User: The target is a SpoIIAA-like protein from Cytophagales.

Target sequence: MNSPVNRLFLENAVGRVEEDVHGFIRLQYHPGPRNSNSWQALMQHAKELLARQGRGLMLIDQQRMAPFKPAEQTWLLEQWLPSAIVDGGYRYGAILQAHDVFARLAMDTVRTQARDLHLTYRYFTDEAAAVAWLLAQYKA

Starting nanobody: EVQLVESGGGLVQPGRSLTLSCAASGFTGDIDGAGWYRQAPGKQRELVAAIYDDATRYADSVKGRFTISRDNAKNSIYLQMNSLRPEDTALYYCAARSDDDDTLYWGQGTQVTVSS

Structure prediction before any mutation:
């Protein structure tokens, strides 16, 4: 079998975002502190891919991720998430849970404060389970 | 050089309280995450309590009895341990990181022994 159809992606020092062949957006964080401009560029591309795909599904691989700093949490909650929901159609996020307990705590804070948004996050330690859950949410 | 020095361990009777302290030095940024871990003889090291900014998490075995806190002015992390039980006997380690460093630094540990 030949190579699959070209997948759109962006990769920089902060992470990689791409359209997965199974019909969701895959965001993978790299380890280490994040440059703000590079992170916001990555997240802008994630929103663009969500809008193009149109299913509102994202797998977020946080396994190697450094904790979100307070300013990053604020930007996600006040800027990126509202626009990703309204403009990108973001609806369901499956999170591969960080190995770093501090990163898990930071993400818990984001998830708790995002509870009133039209978005459902769910944590997983197993990628196959995360993908299965995510695909079950789409009702084409 | 980053250093974490635990203190406050000792021998106490069941039902009593102890406060562990962890003095941090040499960090270039603010401490944004810290935790207490413990290791009993023959067992794996386990997380007891963690704090990131103001969010906290505790092991189920210590919820309601232990409280993690920190004092940024003193660069110190604390573990208040109330209603101590013999099964809390362990070597307790402090761990901490700063907002400008991905490295998790560890202390050398302080012994807590709960016995009649």
């Amino acid at each position: 079998m030949n190579s699959p159809v070209n997948r759109l992606f962006l990769e920089n020092a902060v992470g990689r975002v791409e359209e997965d062949v199974h019909g969701f957006i895959r965001l993978q964080y790299h380890p280490g502190p994040r440059n703000s401009n590079s992170w916001q560029a990555l997240m802008q591309h994630a929103k663009e891919l969500l809008a193009r795909q149109g299913r509102g599904l994202m797998l977020i691989d946080q396994q190697r991720m450094a904790p979100f700093k307070p300013a990053e949490q604020t930007w996600l909650l006040e800027q990126w998430l509202p626009s990703a929901i309204v403009d990108g159609g973001y609806r369901y996020g499956a999170i591969l849970q960080a190995h770093d307990v501090f990163a898990r705590l930071a993400m818990d804070t984001v998830r708790t404060q995002a509870r009133d948004l039209h978005l459902t996050y769910r944590y997983f330690t197993d990628e196959a389970a995360a993908v299965a859950w995510l695909l079950a949410q789409y009702k084409a | 050089e980053v250093q974490l020095v635990e203190s406050g361990g000792g021998l106490v009777q069941p039902g009593r309280s102890l406060t562990l302290s962890c003095a941090a030095s040499g960090f270039t940024g603010d401490i944004d995450g810290a935790g207490w871990y413990r290791q009993a003889p023959g067992k794996q090291r386990e997380l007891v309590a963690a704090i990131y900014d103001d969010a906290t998490r505790y092991a189920d075995s210590v919820k309601g009895r232990f409280t993690i806190s920190r004092d940024n002015a003193k660069n110190s992390i604390y573990l208040q341990m109330n209603s101590l039980r013999p099964e809390d006997t362990a070597l307790y380690y402090c761990a901490a990181r700063s907002d400008d460093d991905d490295t998790l630094y560890w202390g050398q540990g302080t012994q807590v022994t709960v016995s009649s």

Model: All structures and outcomes here are computed predictions, untested by experiment.

User: Numbering sequentially along each chain, the binder's Asp102 in CDR3 lies against target Gly32 and Pro33, hydrogen-bonding to the Gly32 backbone. Describe the change in predicted affinity with methionine in its place.

Model: Predicted affinity rises, and this design becomes the template. Met102 loses the hydrogen bond and only grazes target Ala66 and Pro67, while binder Ala55 gains contact with target Leu105. The benefit may come from removing a charge that is costly to shield from water.

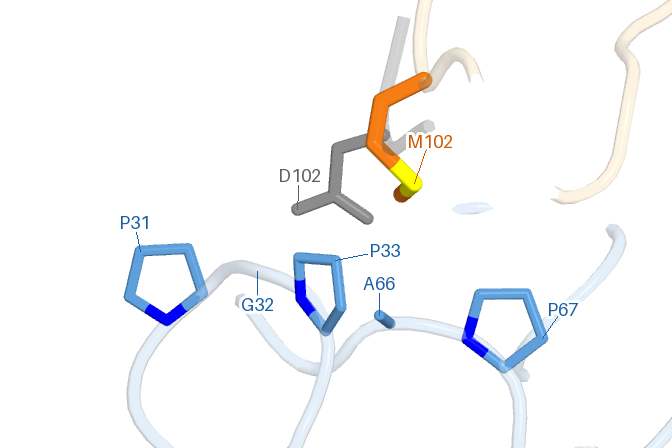
Methionine (orange) in place of Asp102 (gray), with target Gly32, Pro33, Ala66 and Pro67 in blue. Each close-up shows one of several predicted models, with close polar atoms joined by dashes; only those that persist from model to model count as bonds in the text.

User: Asp53 in CDR2 brushes target Pro70. Does leucine in its place make the binder stickier?

Model: Yes, it is predicted to be much stickier, and the template now carries both replacements. Leu53 rests against Pro70, whose nonpolar ring probably suits a hydrocarbon better than a carboxylate.

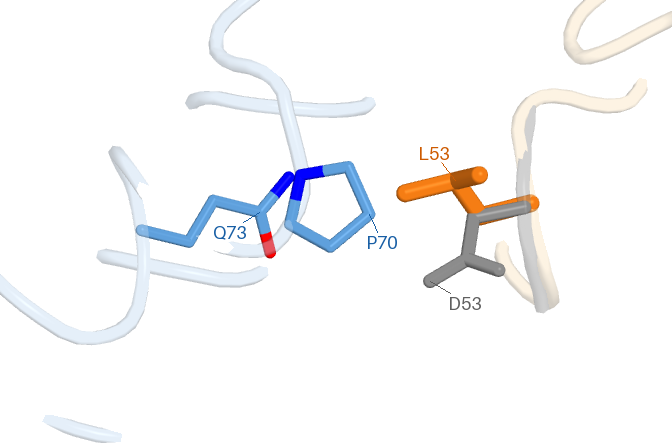
Leucine in place of Asp53, with target Pro70 and Gln73.

User: Assume valine in place of CDR2's Ile51, which skims target Phe102 and Leu105. Is binding predicted to drop?

Model: No, it is predicted to stay level, so the template keeps isoleucine. Valine skims the same residues, and binder Tyr52 adds packing against target Phe68. Isoleucine's extra carbon apparently contributes little.

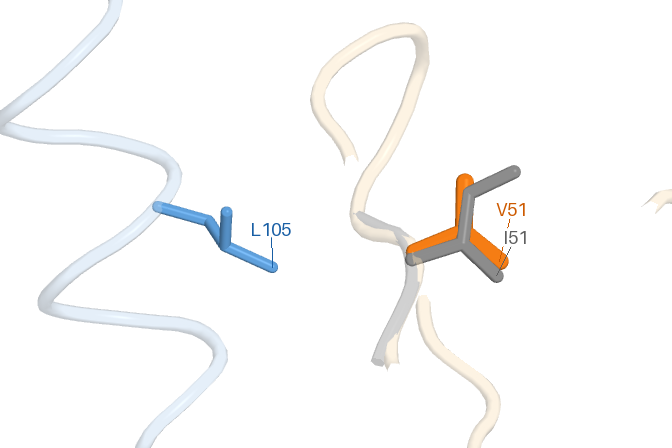
Valine in place of Ile51, with target Leu105.

User: I need a binder at least as good as the template. Does phenylalanine in place of CDR2's Ala55, which sits against target Leu105, clear that bar?

Model: No, it is predicted to fall far short. No reliable binding arrangement emerges, possibly because the ring cannot fit where a methyl group does.

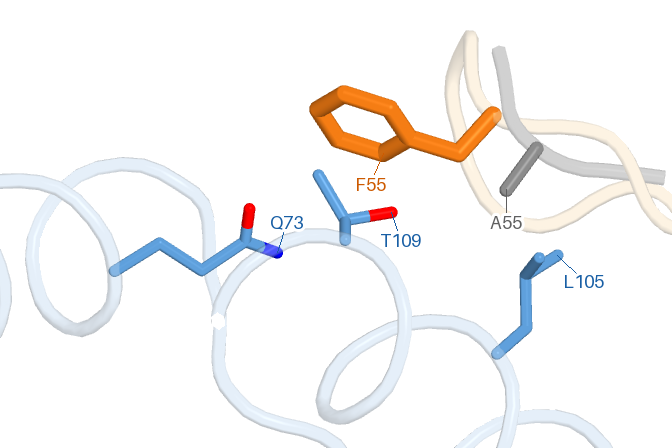
Phenylalanine in place of Ala55, with target Gln73, Leu105 and Thr109.

User: Tyr52 in CDR2 nestles among target Pro67, Phe102, Leu105 and Ala106 and hydrogen-bonds to the target's Phe68 backbone. How does predicted affinity change with tryptophan in its place?

Model: Predicted affinity falls sharply. Tryptophan keeps all those contacts and also presses against Phe68, so the contacts don't explain the loss. Its larger ring may strain the fit.

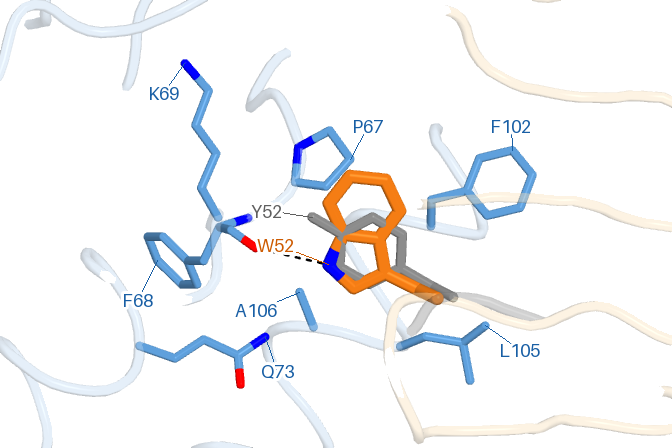
Tryptophan in place of Tyr52, with target Pro67, Phe68, Phe102, Leu105 and Ala106.

User: In the template, binder Met102 leans on target Pro33 and Ala66. Does tyrosine in its place make the binder stickier?

Model: No, it is modelled as about equally sticky, and methionine stays. Tyrosine lies against target Gly32 and Pro33, and binder Tyr52 adds packing with target Phe68. Position 102 seems tolerant of different shapes.

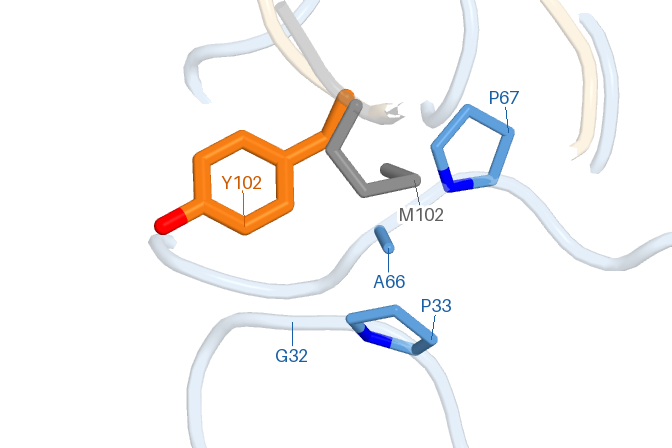
Tyrosine in place of Met102, with target Gly32, Pro33, Ala66 and Pro67.

User: Arg97 in CDR3 contacts target Pro67 and Phe102 and forms a salt bridge with target Asp100. With glutamine in its place, is binding predicted to drop?

Model: No, it is predicted to hold level, and arginine stays. Glutamine hydrogen-bonds to Asp100 and still touches Phe102. Binder Tyr52 and Met102 gain packing with target Phe68 and Pro67 respectively, while binder Asp99 loses a backbone hydrogen bond to target Lys69. The salt bridge appears dispensable when a neutral hydrogen bond takes over.

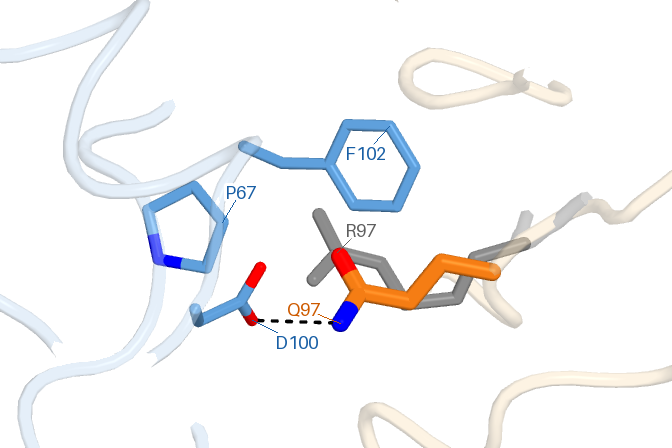
Glutamine in place of Arg97, with target Pro67, Asp100 and Phe102.

User: Leu104 in CDR3 rests on target Phe102. Is a design with tyrosine in its place at least as good as the template?

Model: No, its predicted binding falls short. Tyrosine keeps that contact and also touches and hydrogen-bonds to target Asp100. The new bond may not repay the cost of displacing water from the carboxylate.

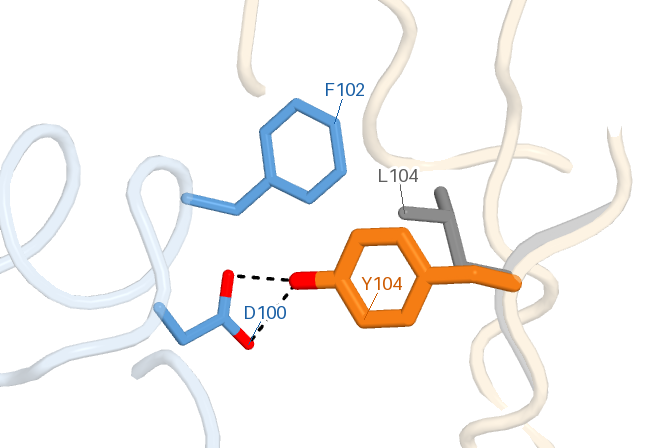
Tyrosine in place of Leu104, with target Asp100 and Phe102.

User: Describe the change in predicted affinity with tryptophan in place of binder Arg97, the partner of target Pro67, Asp100 and Phe102.

Model: Predicted affinity falls steeply, and the binder's placement becomes uncertain. A rigid double ring probably cannot follow the path of a flexible arginine or glutamine.

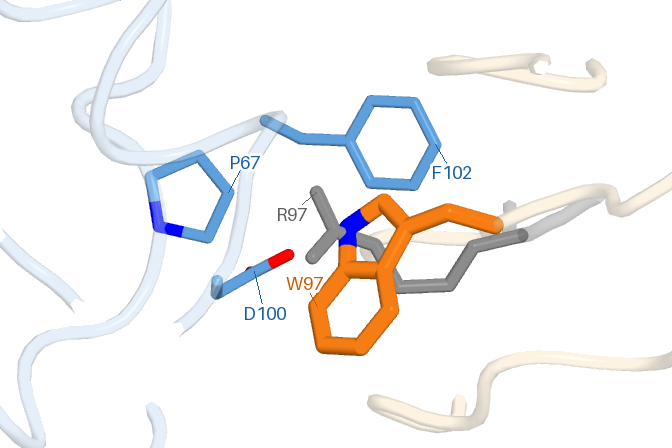
Tryptophan in place of Arg97, with target Pro67, Asp100 and Phe102.

User: Binder Tyr52 meets the target's Phe68 backbone and the nonpolar patch around Phe102. Does serine in its place make the binder stickier?

Model: No, it is expected to be far less sticky. No dependable complex emerges, and serine is likely too short to cover the patch or reach the backbone.

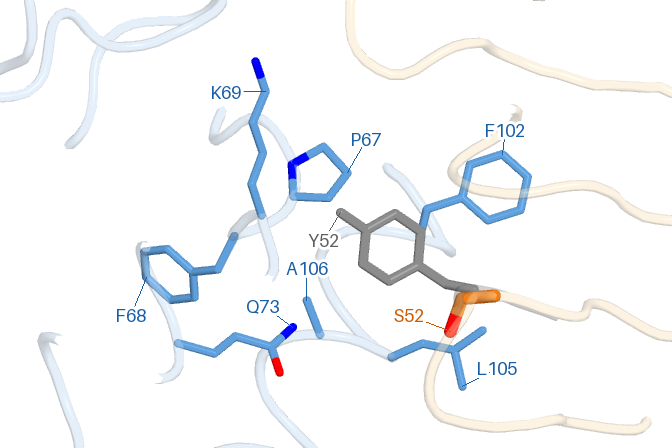
Serine in place of Tyr52, overlaid on the template's pose, with target Pro67, Phe68, Phe102 and Leu105.

User: Assume glutamate in place of binder Arg97, which pairs with target Asp100 and touches Pro67 and Phe102. Is binding predicted to drop?

Model: Yes, it is predicted to drop. Glutamate still touches Phe102 but puts a negative charge beside Asp100. As with glutamine, binder Tyr52 gains packing with target Phe68 and binder Asp99 loses its bond to target Lys69, so repulsion is the likely difference.

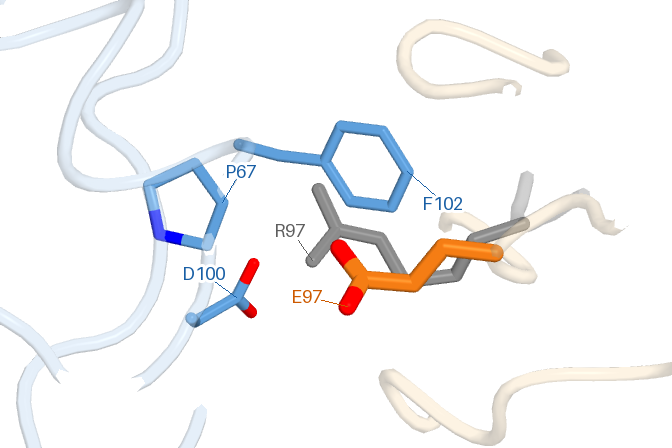
Glutamate in place of Arg97, with target Pro67, Asp100 and Phe102.

User: Does glutamate in place of binder Tyr52, which covers the target's nonpolar patch and bonds to its Phe68 backbone, at least match the template?

Model: No, predicted binding falls far below it, with no trustworthy placement on the target. Trading an aromatic ring for a charge is probably costly in such nonpolar surroundings.

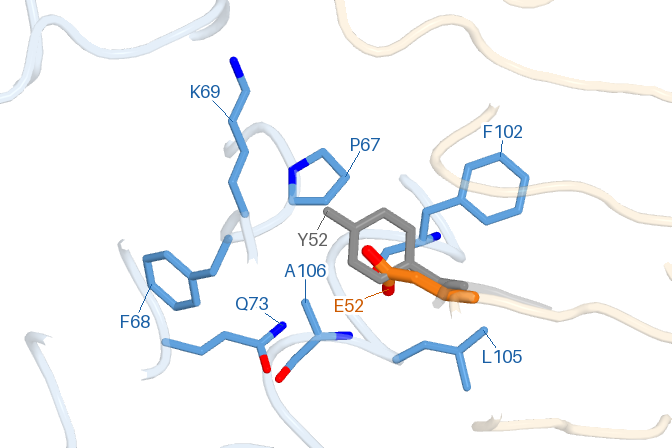
Glutamate in place of Tyr52, overlaid on the template's pose, with target Pro67, Phe68, Phe102 and Leu105.

User: Gly33 in CDR1 only just reaches target Phe102. What happens to predicted affinity with tyrosine in its place?

Model: Predicted affinity falls greatly, and the binder finds no convincing position. There may be no room for the ring, or the loop may need glycine's flexibility.

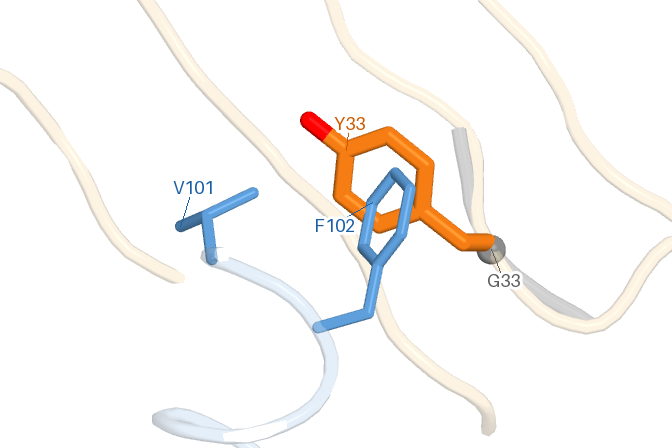
Tyrosine in place of Gly33, overlaid on the template's pose, with target Val101 and Phe102.

User: Does isoleucine in place of binder Met102, which contacts target Pro33 and Ala66, make the binder stickier?

Model: No, predicted stickiness is about the same, so methionine remains. Isoleucine merely grazes Pro33, which suggests that being rid of aspartate matters more here than close packing.

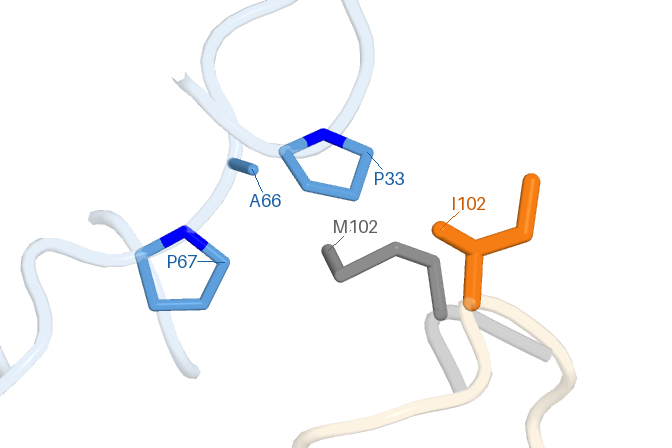
Isoleucine in place of Met102, with target Pro33, Ala66 and Pro67.

User: In the template, CDR2's Arg57 lies against target Leu105 and near target Arg104. With alanine in its place, is binding predicted to drop?

Model: No, it is predicted to rise, and this design becomes the template. Alanine hardly reaches Leu105, but relief of repulsion between the arginines plausibly outweighs the lost packing.

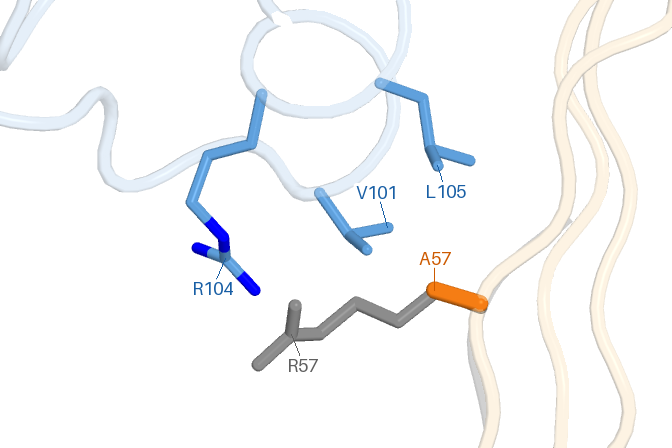
Alanine in place of Arg57, with target Val101, Arg104 and Leu105.

User: I need to at least match this new template. Does lysine in place of binder Leu53, which rests on target Pro70, clear that bar?

Model: No, it is predicted to miss by a wide margin. Lysine still lies against Pro70, so contact alone doesn't explain it. With aspartate also far behind leucine, charge of either sign seems unwelcome here.

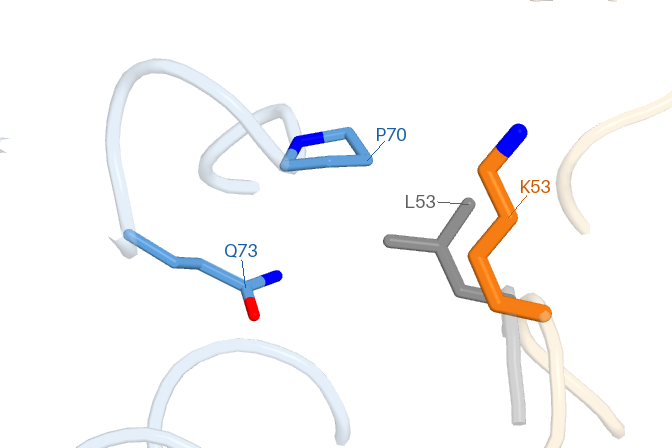
Lysine in place of Leu53, with target Pro70 and Gln73.

User: Which design is best overall?

Model: The one with methionine in place of Asp102, leucine in place of Asp53 and alanine in place of Arg57, which is predicted to bind far better than the starting nanobody.

Its sequence: EVQLVESGGGLVQPGRSLTLSCAASGFTGDIDGAGWYRQAPGKQRELVAAIYLDATAYADSVKGRFTISRDNAKNSIYLQMNSLRPEDTALYYCAARSDDDMTLYWGQGTQVTVSS

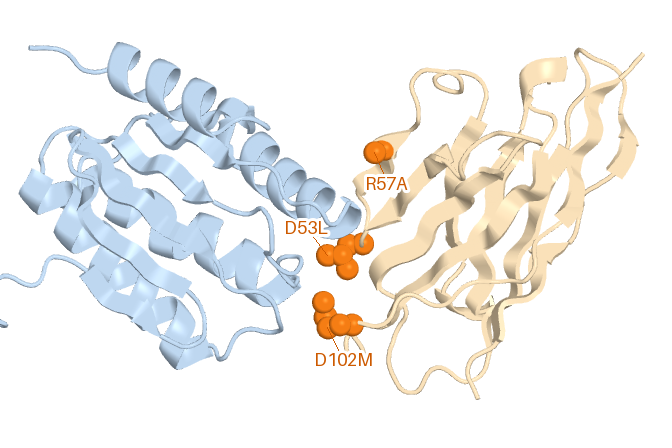
The final complex, with the target pale blue, the binder pale orange and the replaced side chains as orange spheres.

User: What does this target want from a binder?

Model: The predictions favor a snug, mostly nonpolar fit over target Pro67, Pro70, Phe102 and Leu105. Binder Tyr52 appears central, supplying a suitably sized ring and a hydrogen bond to the target's Phe68 backbone. Around it, they favor leucine at binder positions 53 and 104, small residues at 33, 55 and 57, and arginine or glutamine at 97 to meet target Asp100. Binder position 102 accepts methionine, tyrosine or isoleucine, all uncharged.

They disfavor replacing binder Tyr52 with tryptophan, serine or glutamate, and adding bulky rings at 33, 55, 97 or 104. They also weigh against either charge at binder position 53, negative charge at 97 or 102, and arginine at 57 beside target Arg104.